Redesigning a nanobody against HPr

The target is HPr, the phosphocarrier protein of the phosphotransferase system, from Caldicellulosiruptor.

Target sequence: MQSLHMKIENSQGISSRAAALLVQVASKFKSLILVEKDEKRANAKSIMGLMSLMVDYGDEITIITDGEDEKEALEAVLRLIQSDFSEQVADEITQQEIKKENNEENDKENNEDDNE

Starting nanobody, numbered sequentially along the chain: QVQLVETGGGLVQPGGSLRLSCTASGFALRNSASRWVRQAPGKGLEWLSGIVGPEGSTTYADSVKGRFTISRDNAKNTLYLQMNSLQPDDTAVYFCAANIIIPLGPGHYYLTREYWGQGTQVTVSS

Here is the predicted structure of the unmutated complex.
């Protein structure tokens, strides 16, 4: 389990657009990803959950990741937030995760073929 | 005593190349979420590229992907932006910025506020 405590410095907080981008990124990871504000927790893979927290500029939140890819998930969420929820950054993170999945499949195929 | 200092800006002709440097003091860049941002005359801030944590995962904006490369030298505590194929639209003040990742215990972290450098001017002109 990983956690990152931070203050939201995005001027719009977690808007509906920011929440949608966070869901897009979070959904690429197998780990549980939670956003906590004031002892309320929301699943970062649920836009309705994220919006219910009503995170504004200056609010303190904790991002919690738990699972096989918990470190990578935390890092990806942080990259999105630091870019001020850029759509281009969300797409880049998504493409990076697709490339990792393809490389893992290729490595498995090569290993099976090298069994002589 | 956290400080970020950009250098390497200047005047360059269209199609040219330039390498920006950002030297950090008071913290290790490997323990940060750091990035390059630019502001063209009369425009807002445009995020360009970021590099995060000890693994050094990188991300690029579409507007600079393939032309710009972010890198980090942990021994020199310096962030770089290699800029190739520069055009007049790349004229801007270029800033580096970072949030410091502070460990509070195993798997538990605190992210500081943003720290900014003063910026360095890049001018692309015939």
């Amino acid at each position: 389990m990983q956690s990152l405590h931070m203050k939201i410095e995005n001027s719009q907080g977690i808007s509906s657009r920011a929440a949608a981008l966070l869901v897009q990124v979070a959904s690429k990871f197998k780990s549980l990803i939670l956003v906590e504000k004031d002892e309320k927790r929301a699943n970062a893979k649920s836009i309705m959950g994220l919006m219910s927290l009503m995170v504004d500029y200056g609010d303190e939140i904790t991002i919690i990741t738990d699972g096989e890819d918990e470190k990578e998930a935390l890092e990806a969420v942080l990259r999105l937030i630091q870019s001020d929820f850029s759509e281009q950054v969300a797409d880049e993170i998504t493409q990076q995760e697709i490339k990792k999945e393809n490389n893992e499949e290729n490595d498995k195929e090569n290993n099976e073929d090298d069994n002589e | 005593q956290v400080q970020l200092v950009e250098t390497g800006g200047g005047l360059v002709q269209p199609g040219g190349s330039l390498r920006l440097s950002c030297t950090a003091s008071g913290f290790a860049l490997r323990n940060s979420a750091s990035r390059w941002v630019r502001q063209a005359p009369g425009k807002g801030l445009e995020w360009l590229s970021g590099i995060v944590g000890p693994e050094g995962s990188t991300t690029y904006a579409d507007s600079v992907k393939g032309r710009f490369t972010i890198s980090r030298d942990n021994a020199k505590n310096t962030l770089y932006l290699q800029m190739n194929s520069l055009q007049p639209d790349d004229t801007a003040v270029y800033f580096c910025a970072a949030n410091i990742i502070i460990p509070l215990g195993p798997g538990h972290y605190y992210l500081t506020r943003e720290y900014w450098g003063q910026g360095t001017q890049v001018t692309v002109s015939s």

Every structure and effect on binding here is a computed estimate, not a measurement.

The first mutant puts V52E, T59W and I101F into the starting nanobody, our initial reference. In CDR2, V52 rests against target E75 and R79, and T59 against target V89 and E92, while I101 in CDR3 touches target L78. With these substitutions, engagement is predicted to be severely impaired. No reliable binding position emerges. A new acid beside target E75 or crowding by two aromatic rings could be responsible.

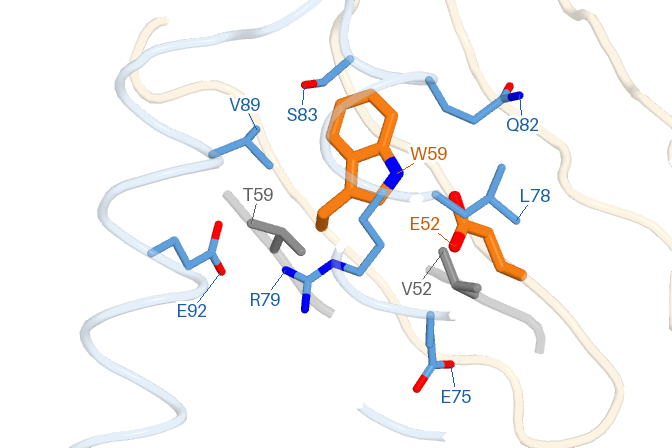
T59W and V52E near target E75, R79, V89 and E92, with old side chains in gray, new ones in orange and target residues in blue. Each close-up shows one of several predicted models, with close polar atoms joined by dashes; the description keeps to bonds found in a majority of the models.

S57T adds a methyl group to a CDR2 serine that hydrogen bonds to target E75 and leans on target R79. The mutant is expected to roughly match the reference, which stays in place. Threonine keeps the R79 contact but drops the hydrogen bond, suggesting that this bond is dispensable.

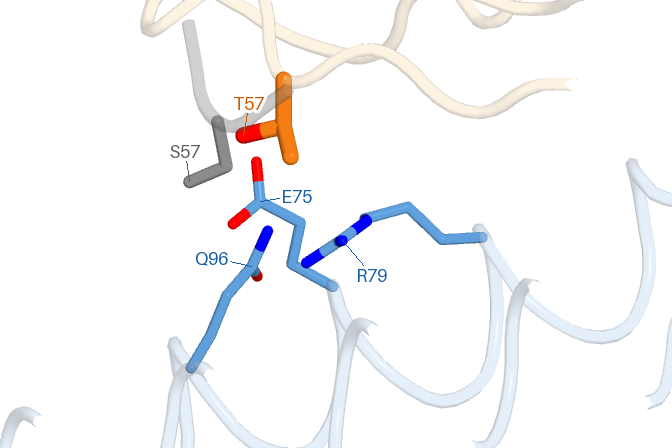
S57T beside target E75, R79 and Q96.

R35Y replaces a CDR1 arginine lying against target Q82, and G53H replaces a CDR2 glycine that grazes target E75. Once both are in the sequence, predicted affinity is far lower. The nanobody cannot be placed with confidence. Either new ring might fit poorly, but their effects cannot be separated.

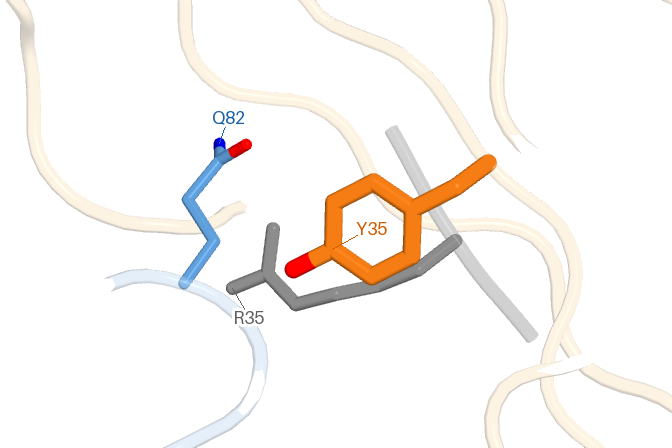
R35Y beside target Q82.

The next mutant combines R35Y with T59I and H108L. Binder R35 touches target Q82, binder T59 meets target V89 and E92, and H108 in CDR3 hydrogen bonds to target S3. This variant is modelled as a much weaker binder than the reference. Its placement is uncertain, perhaps because three polar side chains give way to greasier ones along a partly polar surface.

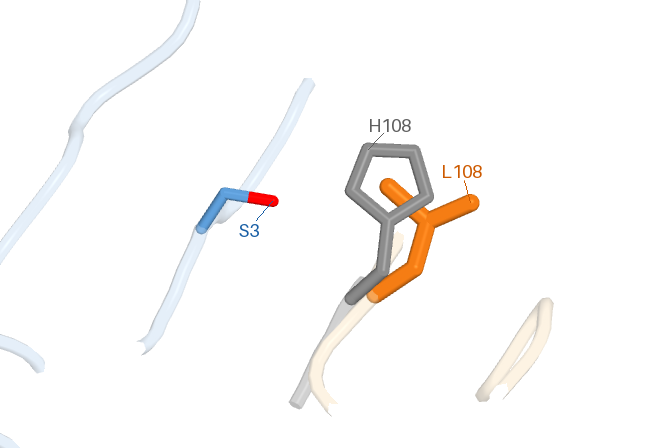
H108L near target S3, with the mutant laid onto the reference pose.

S57E, H108F and Y109D come together. Binder S57 and H108 hydrogen bond to target E75 and S3, respectively. Binder Y109 pairs its backbone with S3 and H5 of a target strand and lays its side chain on target L4. In the prediction, the trio appears to impair binding badly, leaving no trustworthy complex. Aspartate would be a poor cover for L4, and glutamate could repel E75, though neither is tested alone.

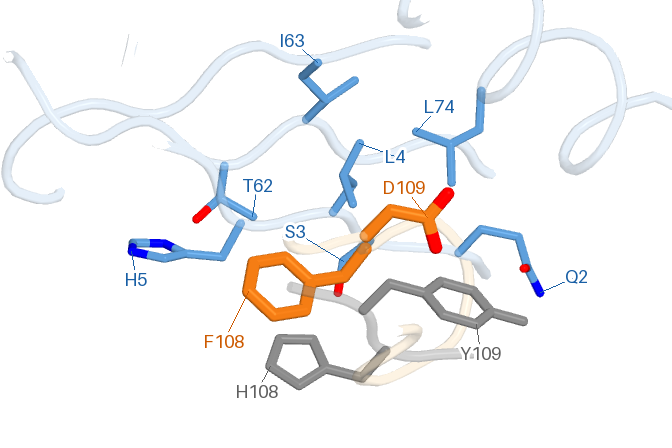
Y109D and H108F near target S3, L4 and H5, superimposed on the reference pose.

V52R alone changes the valine that sits against E75 and R79 on a target helix. With the reference as the baseline, it sharply lowers computed affinity. There is no dependable pose to inspect. Arginine could in principle pair with E75, but its length, or its positive charge so near R79, probably outweighs that attraction.

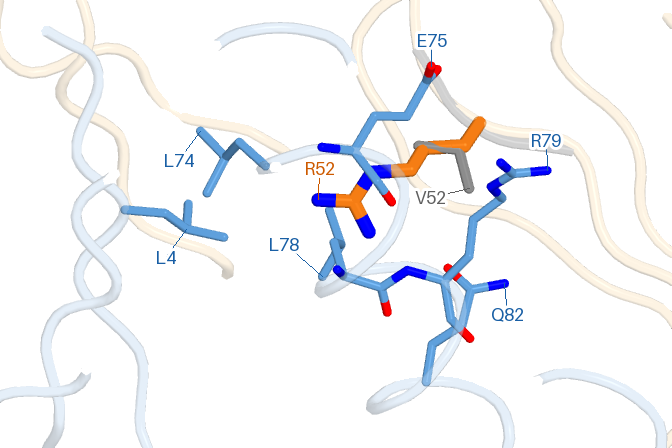
V52R among target E75, L78, R79 and Q82, overlaid on the reference pose.

G107L gives a side chain to the CDR3 glycine whose backbone hydrogen bonds to that of target S3. If the binder takes on this substitution, its engagement is expected to suffer greatly. The model finds no convincing arrangement. Glycine allows backbone shapes that other residues resist, and the loop may need that freedom as it meets the target strand.

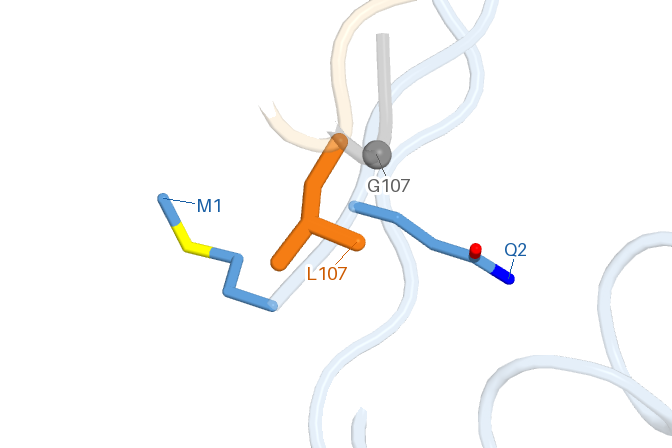
G107L next to target M1 and Q2.

Another mutant carries S57D, G107Q and R113T. Binder S57 contacts target E75 and R79, binder G107 bonds to the backbone of target S3, and R113 in CDR3 only brushes target E9. The reference is predicted to remain the better binder by far.

Several new contacts nevertheless look attractive. Binder D57 forms salt bridges with target R79 and K100, binder Q107 keeps the backbone bond and touches target M1 and Q2, and binder T113 hydrogen bonds to target E9. However, D57 also sits near the like charge of target E75, and binder A33, I101 and L111 all lose touch with target L78. Repulsion or strain from replacing the glycine may cost more than the new bonds repay.

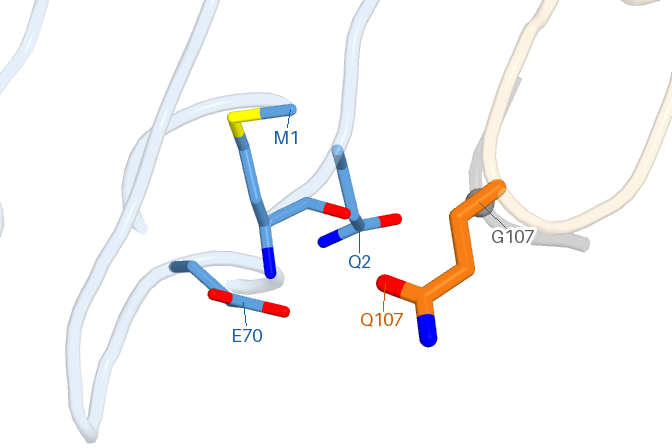
G107Q with target M1, Q2 and E70.

V52K, S57Y and Y109N alter two patches at once. Binder V52 and S57 both face target E75 and R79, while binder Y109 runs along target S3, L4 and H5. With all three in place, expected affinity is much lower, and the binding geometry is unresolved. Lysine may share arginine's difficulty at position 52, although the other substitutions could contribute.

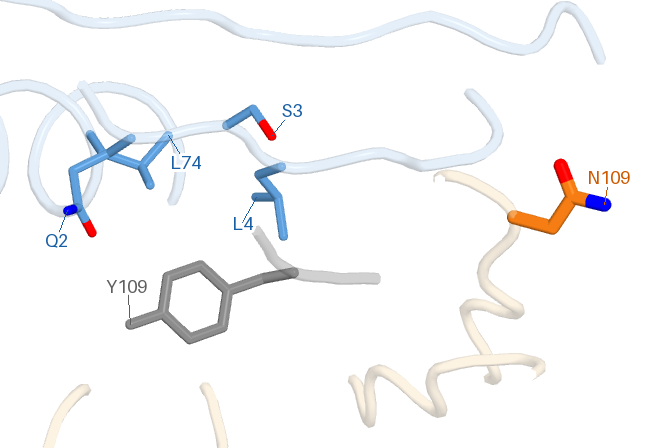
Y109N near target Q2, S3, L4 and L74, laid onto the reference pose.

A33Q, V52R and S57E all face the same helix, where A33 of CDR1 touches target L78 and Q82, and binder V52 and S57 touch target E75 and R79. The mutant is a far weaker binder in the prediction, with no credible docking. V52R is already damaging alone, so this says little about its companions except that they do not rescue it.

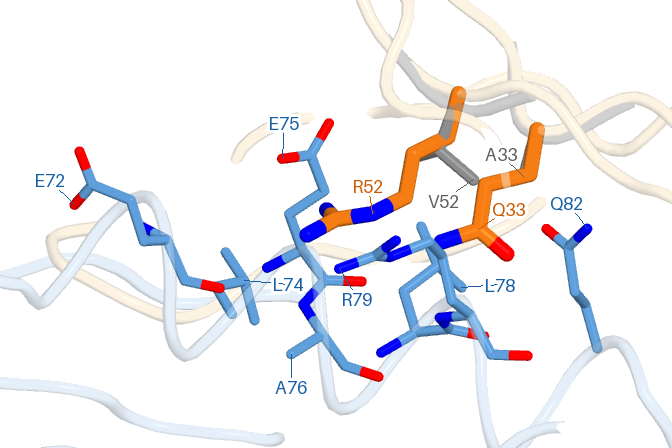
V52R and A33Q near target E75, L78, R79 and Q82, superimposed on the reference pose.

Next come A33E, S34R and E114D. Binder A33 meets target L78 and Q82, and its neighbor S34 just reaches Q82. In CDR3, E114 makes a backbone hydrogen bond to target E9, with the two acids close together. This combination appears to weaken modelled binding greatly, and no clear pose results. The long, charged CDR1 side chains may crowd the helix, while aspartate retains the negative charge at 114.

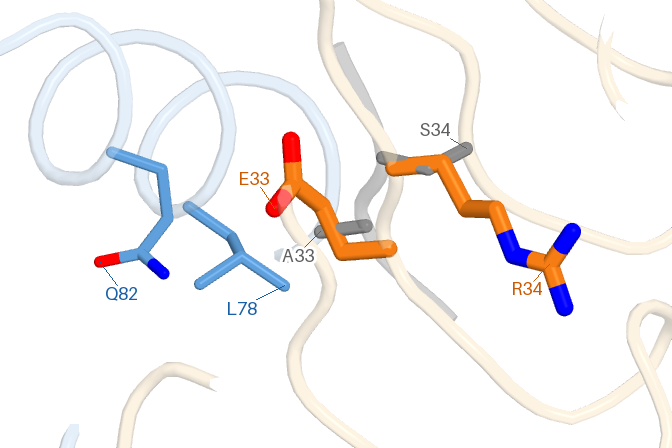
A33E and S34R beside target L78 and Q82.

R35N shortens and neutralizes the binder arginine that lies against target Q82. Relative to the reference, it lowers predicted affinity steeply. The complex is too uncertain to read contacts from, but this lone substitution suggests that arginine's reach or charge matters. Both mutants containing R35Y fit that view.

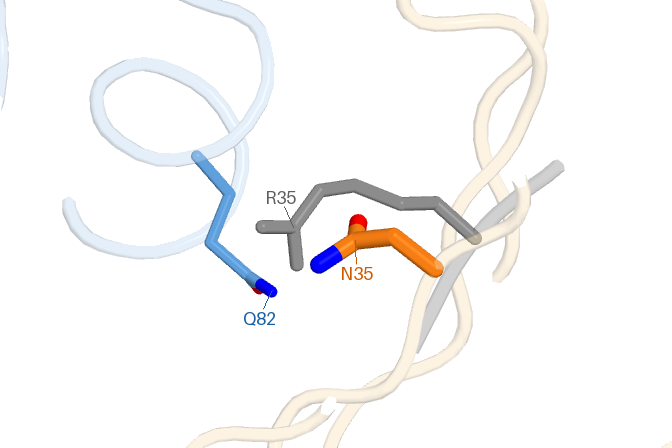
R35N next to target Q82.

R113P puts proline into CDR3 in place of an arginine that only skims target E9. If the binder takes it on, engagement is predicted to be greatly enhanced, and this mutant becomes the reference. Proline itself hardly meets E9 either. Around it, however, binder N99 gains a hydrogen bond to E9 and binder E114 settles against the same residue, while binder I101 and L111 lose contact with target L78. Proline restricts the backbone, so it plausibly holds the loop in a shape suited to binding.

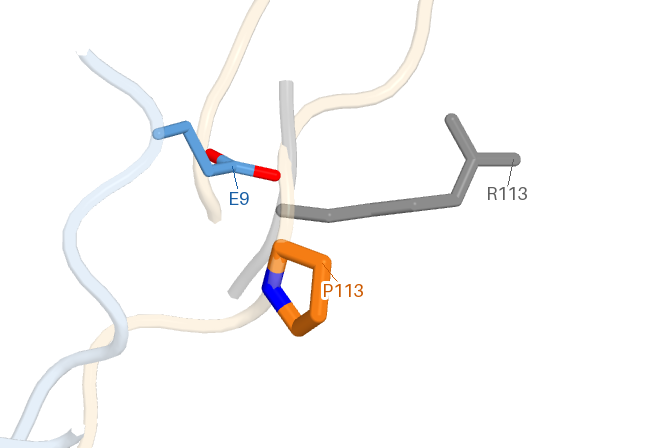
R113P beside target E9.

On this background come V52I and E114A. Binder V52 now touches target R79, while binder E114 lies against target E9, making a backbone hydrogen bond but bringing like charges together. The mutant is expected to outperform the reference, and both substitutions carry forward.

Isoleucine reaches target L78 as well as R79, and alanine keeps the backbone bond without the opposing acid. Elsewhere, binder K65 regains a salt bridge to target E92, while binder A33, S57 and Y109 lose their packing against target L78, R79 and L4, respectively. Better cover of L78 and relief of repulsion are both reasonable explanations, and the pair does not distinguish them.

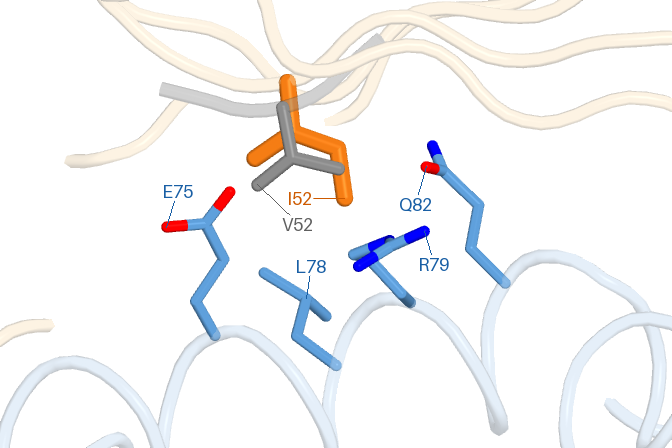
V52I among target E75, L78, R79 and Q82.

I52Q, S57T and N99R follow. Binder I52 rests on target L78 and R79, binder S57 hydrogen bonds to target E75, and N99 in CDR3 hydrogen bonds to target E9. Once these are in the sequence, computed affinity is higher, making this mutant the reference.

Glutamine preserves the packing and adds hydrogen bonds to the target backbone at E75 and R79. Threonine trades the E75 bond for contact with R79. Arginine lies along target E9 and forms a salt bridge with it, while hydrogen bonding to target Q82 and the backbone of target K7, so it spans strand and helix. S57T alone made little difference earlier, which hints that the gain comes from position 52, position 99 or both, but neither is isolated.

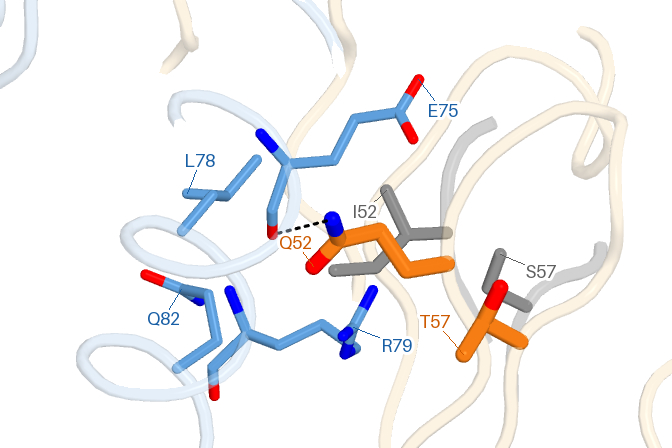
I52Q and S57T facing target E75, L78, R79 and Q82.

Q52V, T57S and R99N restore the starting residues at those positions. In the reference, Q52 engages target E75, L78 and R79, T57 touches target R79, and R99 links target K7, E9 and Q82. This variant is predicted to be a weaker binder and is set aside. Valine touches only R79, serine recovers its E75 bond, and asparagine hydrogen bonds to E9 and Q82. The decline probably reflects the missing bonds to the target backbone and the lost salt bridges, both to target E9 and between binder K65 and target E92.

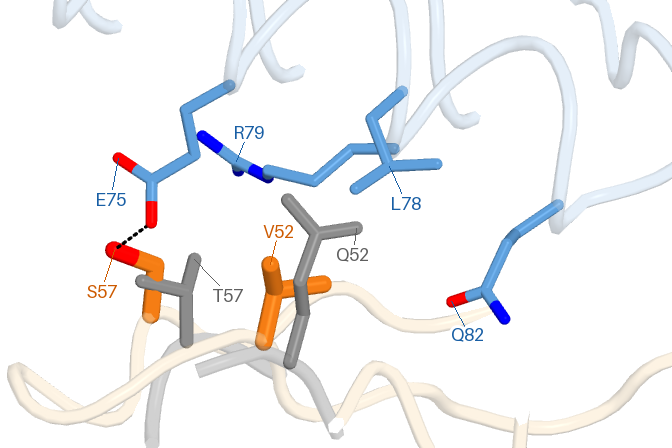
Q52V and T57S facing target E75, L78, R79 and Q82.

Y110L and A114K change CDR3, where Y110 lies against target H5 and A114 makes the backbone bond to target E9. Against the reference, the pair greatly lowers modelled affinity and is not kept. Both contacts survive, and binder R35 even gains packing and a hydrogen bond with target Q82, so the contacts do not explain the drop. Leucine may be a poor substitute for a flat ring against histidine, or lysine may be unwelcome near binder R99.

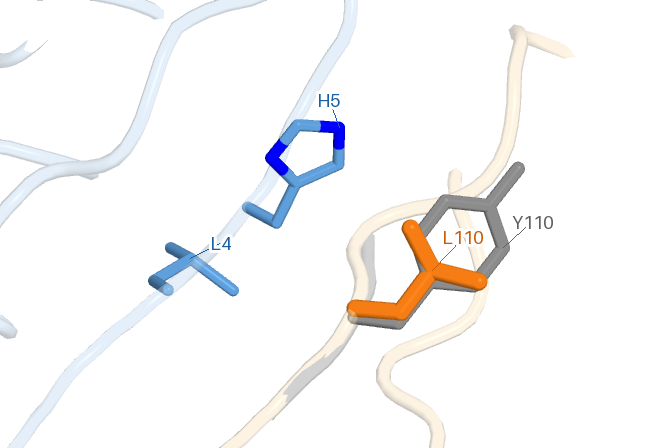
Y110L beside target L4 and H5.

The best design overall carries V52Q, S57T, N99R, R113P and E114A. It is predicted to bind far better than the starting nanobody, and its interface is modelled with confidence.

Final sequence: QVQLVETGGGLVQPGGSLRLSCTASGFALRNSASRWVRQAPGKGLEWLSGIQGPEGTTTYADSVKGRFTISRDNAKNTLYLQMNSLQPDDTAVYFCAARIIIPLGPGHYYLTPAYWGQGTQVTVSS

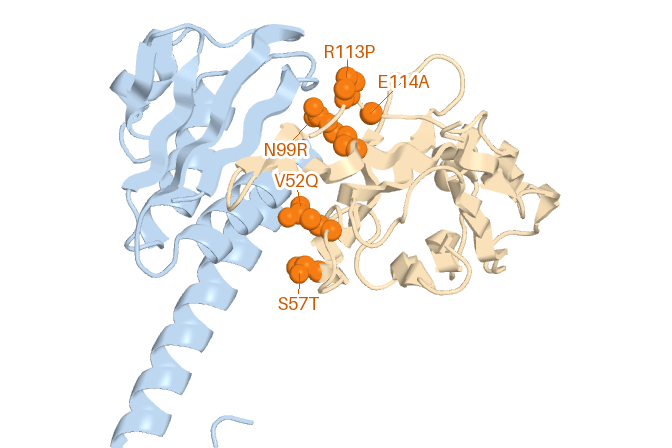
The whole final complex, with the target in pale blue, the binder in pale orange and side chains that differ from the start as orange spheres.

The predictions favor a binder that holds both the target's N-terminal strand and its helices. Along the strand, binder G107, Y109 and L111 pair backbones with target S3 and H5. Binder H108 offers a polar partner to target S3, binder Y110 an aromatic face to target H5, and binder L111 a hydrophobic side chain to target L4, M6 and L78. Around target E9, the favored binder combination is a long, positive arginine at 99, a small, neutral alanine at 114, and proline at 113, the only gain traced to a single substitution.

Against target E75, L78 and R79, the predictions prefer a medium-sized, uncharged residue at binder position 52, with glutamine supplying both packing and hydrogen bonds, and serine or threonine at 57. Binder W47 and T59 cover target V89, and the positive binder K65 pairs with target E92. The clearest things to avoid are arginine at 52, leucine at 107 and asparagine in place of R35, each very costly to predicted binding on its own. Other charges at 52, acids at 57, larger residues at 33, small polar residues at 109 and the Y110L and A114K pair also look unfavorable, though that evidence comes only from combined substitutions.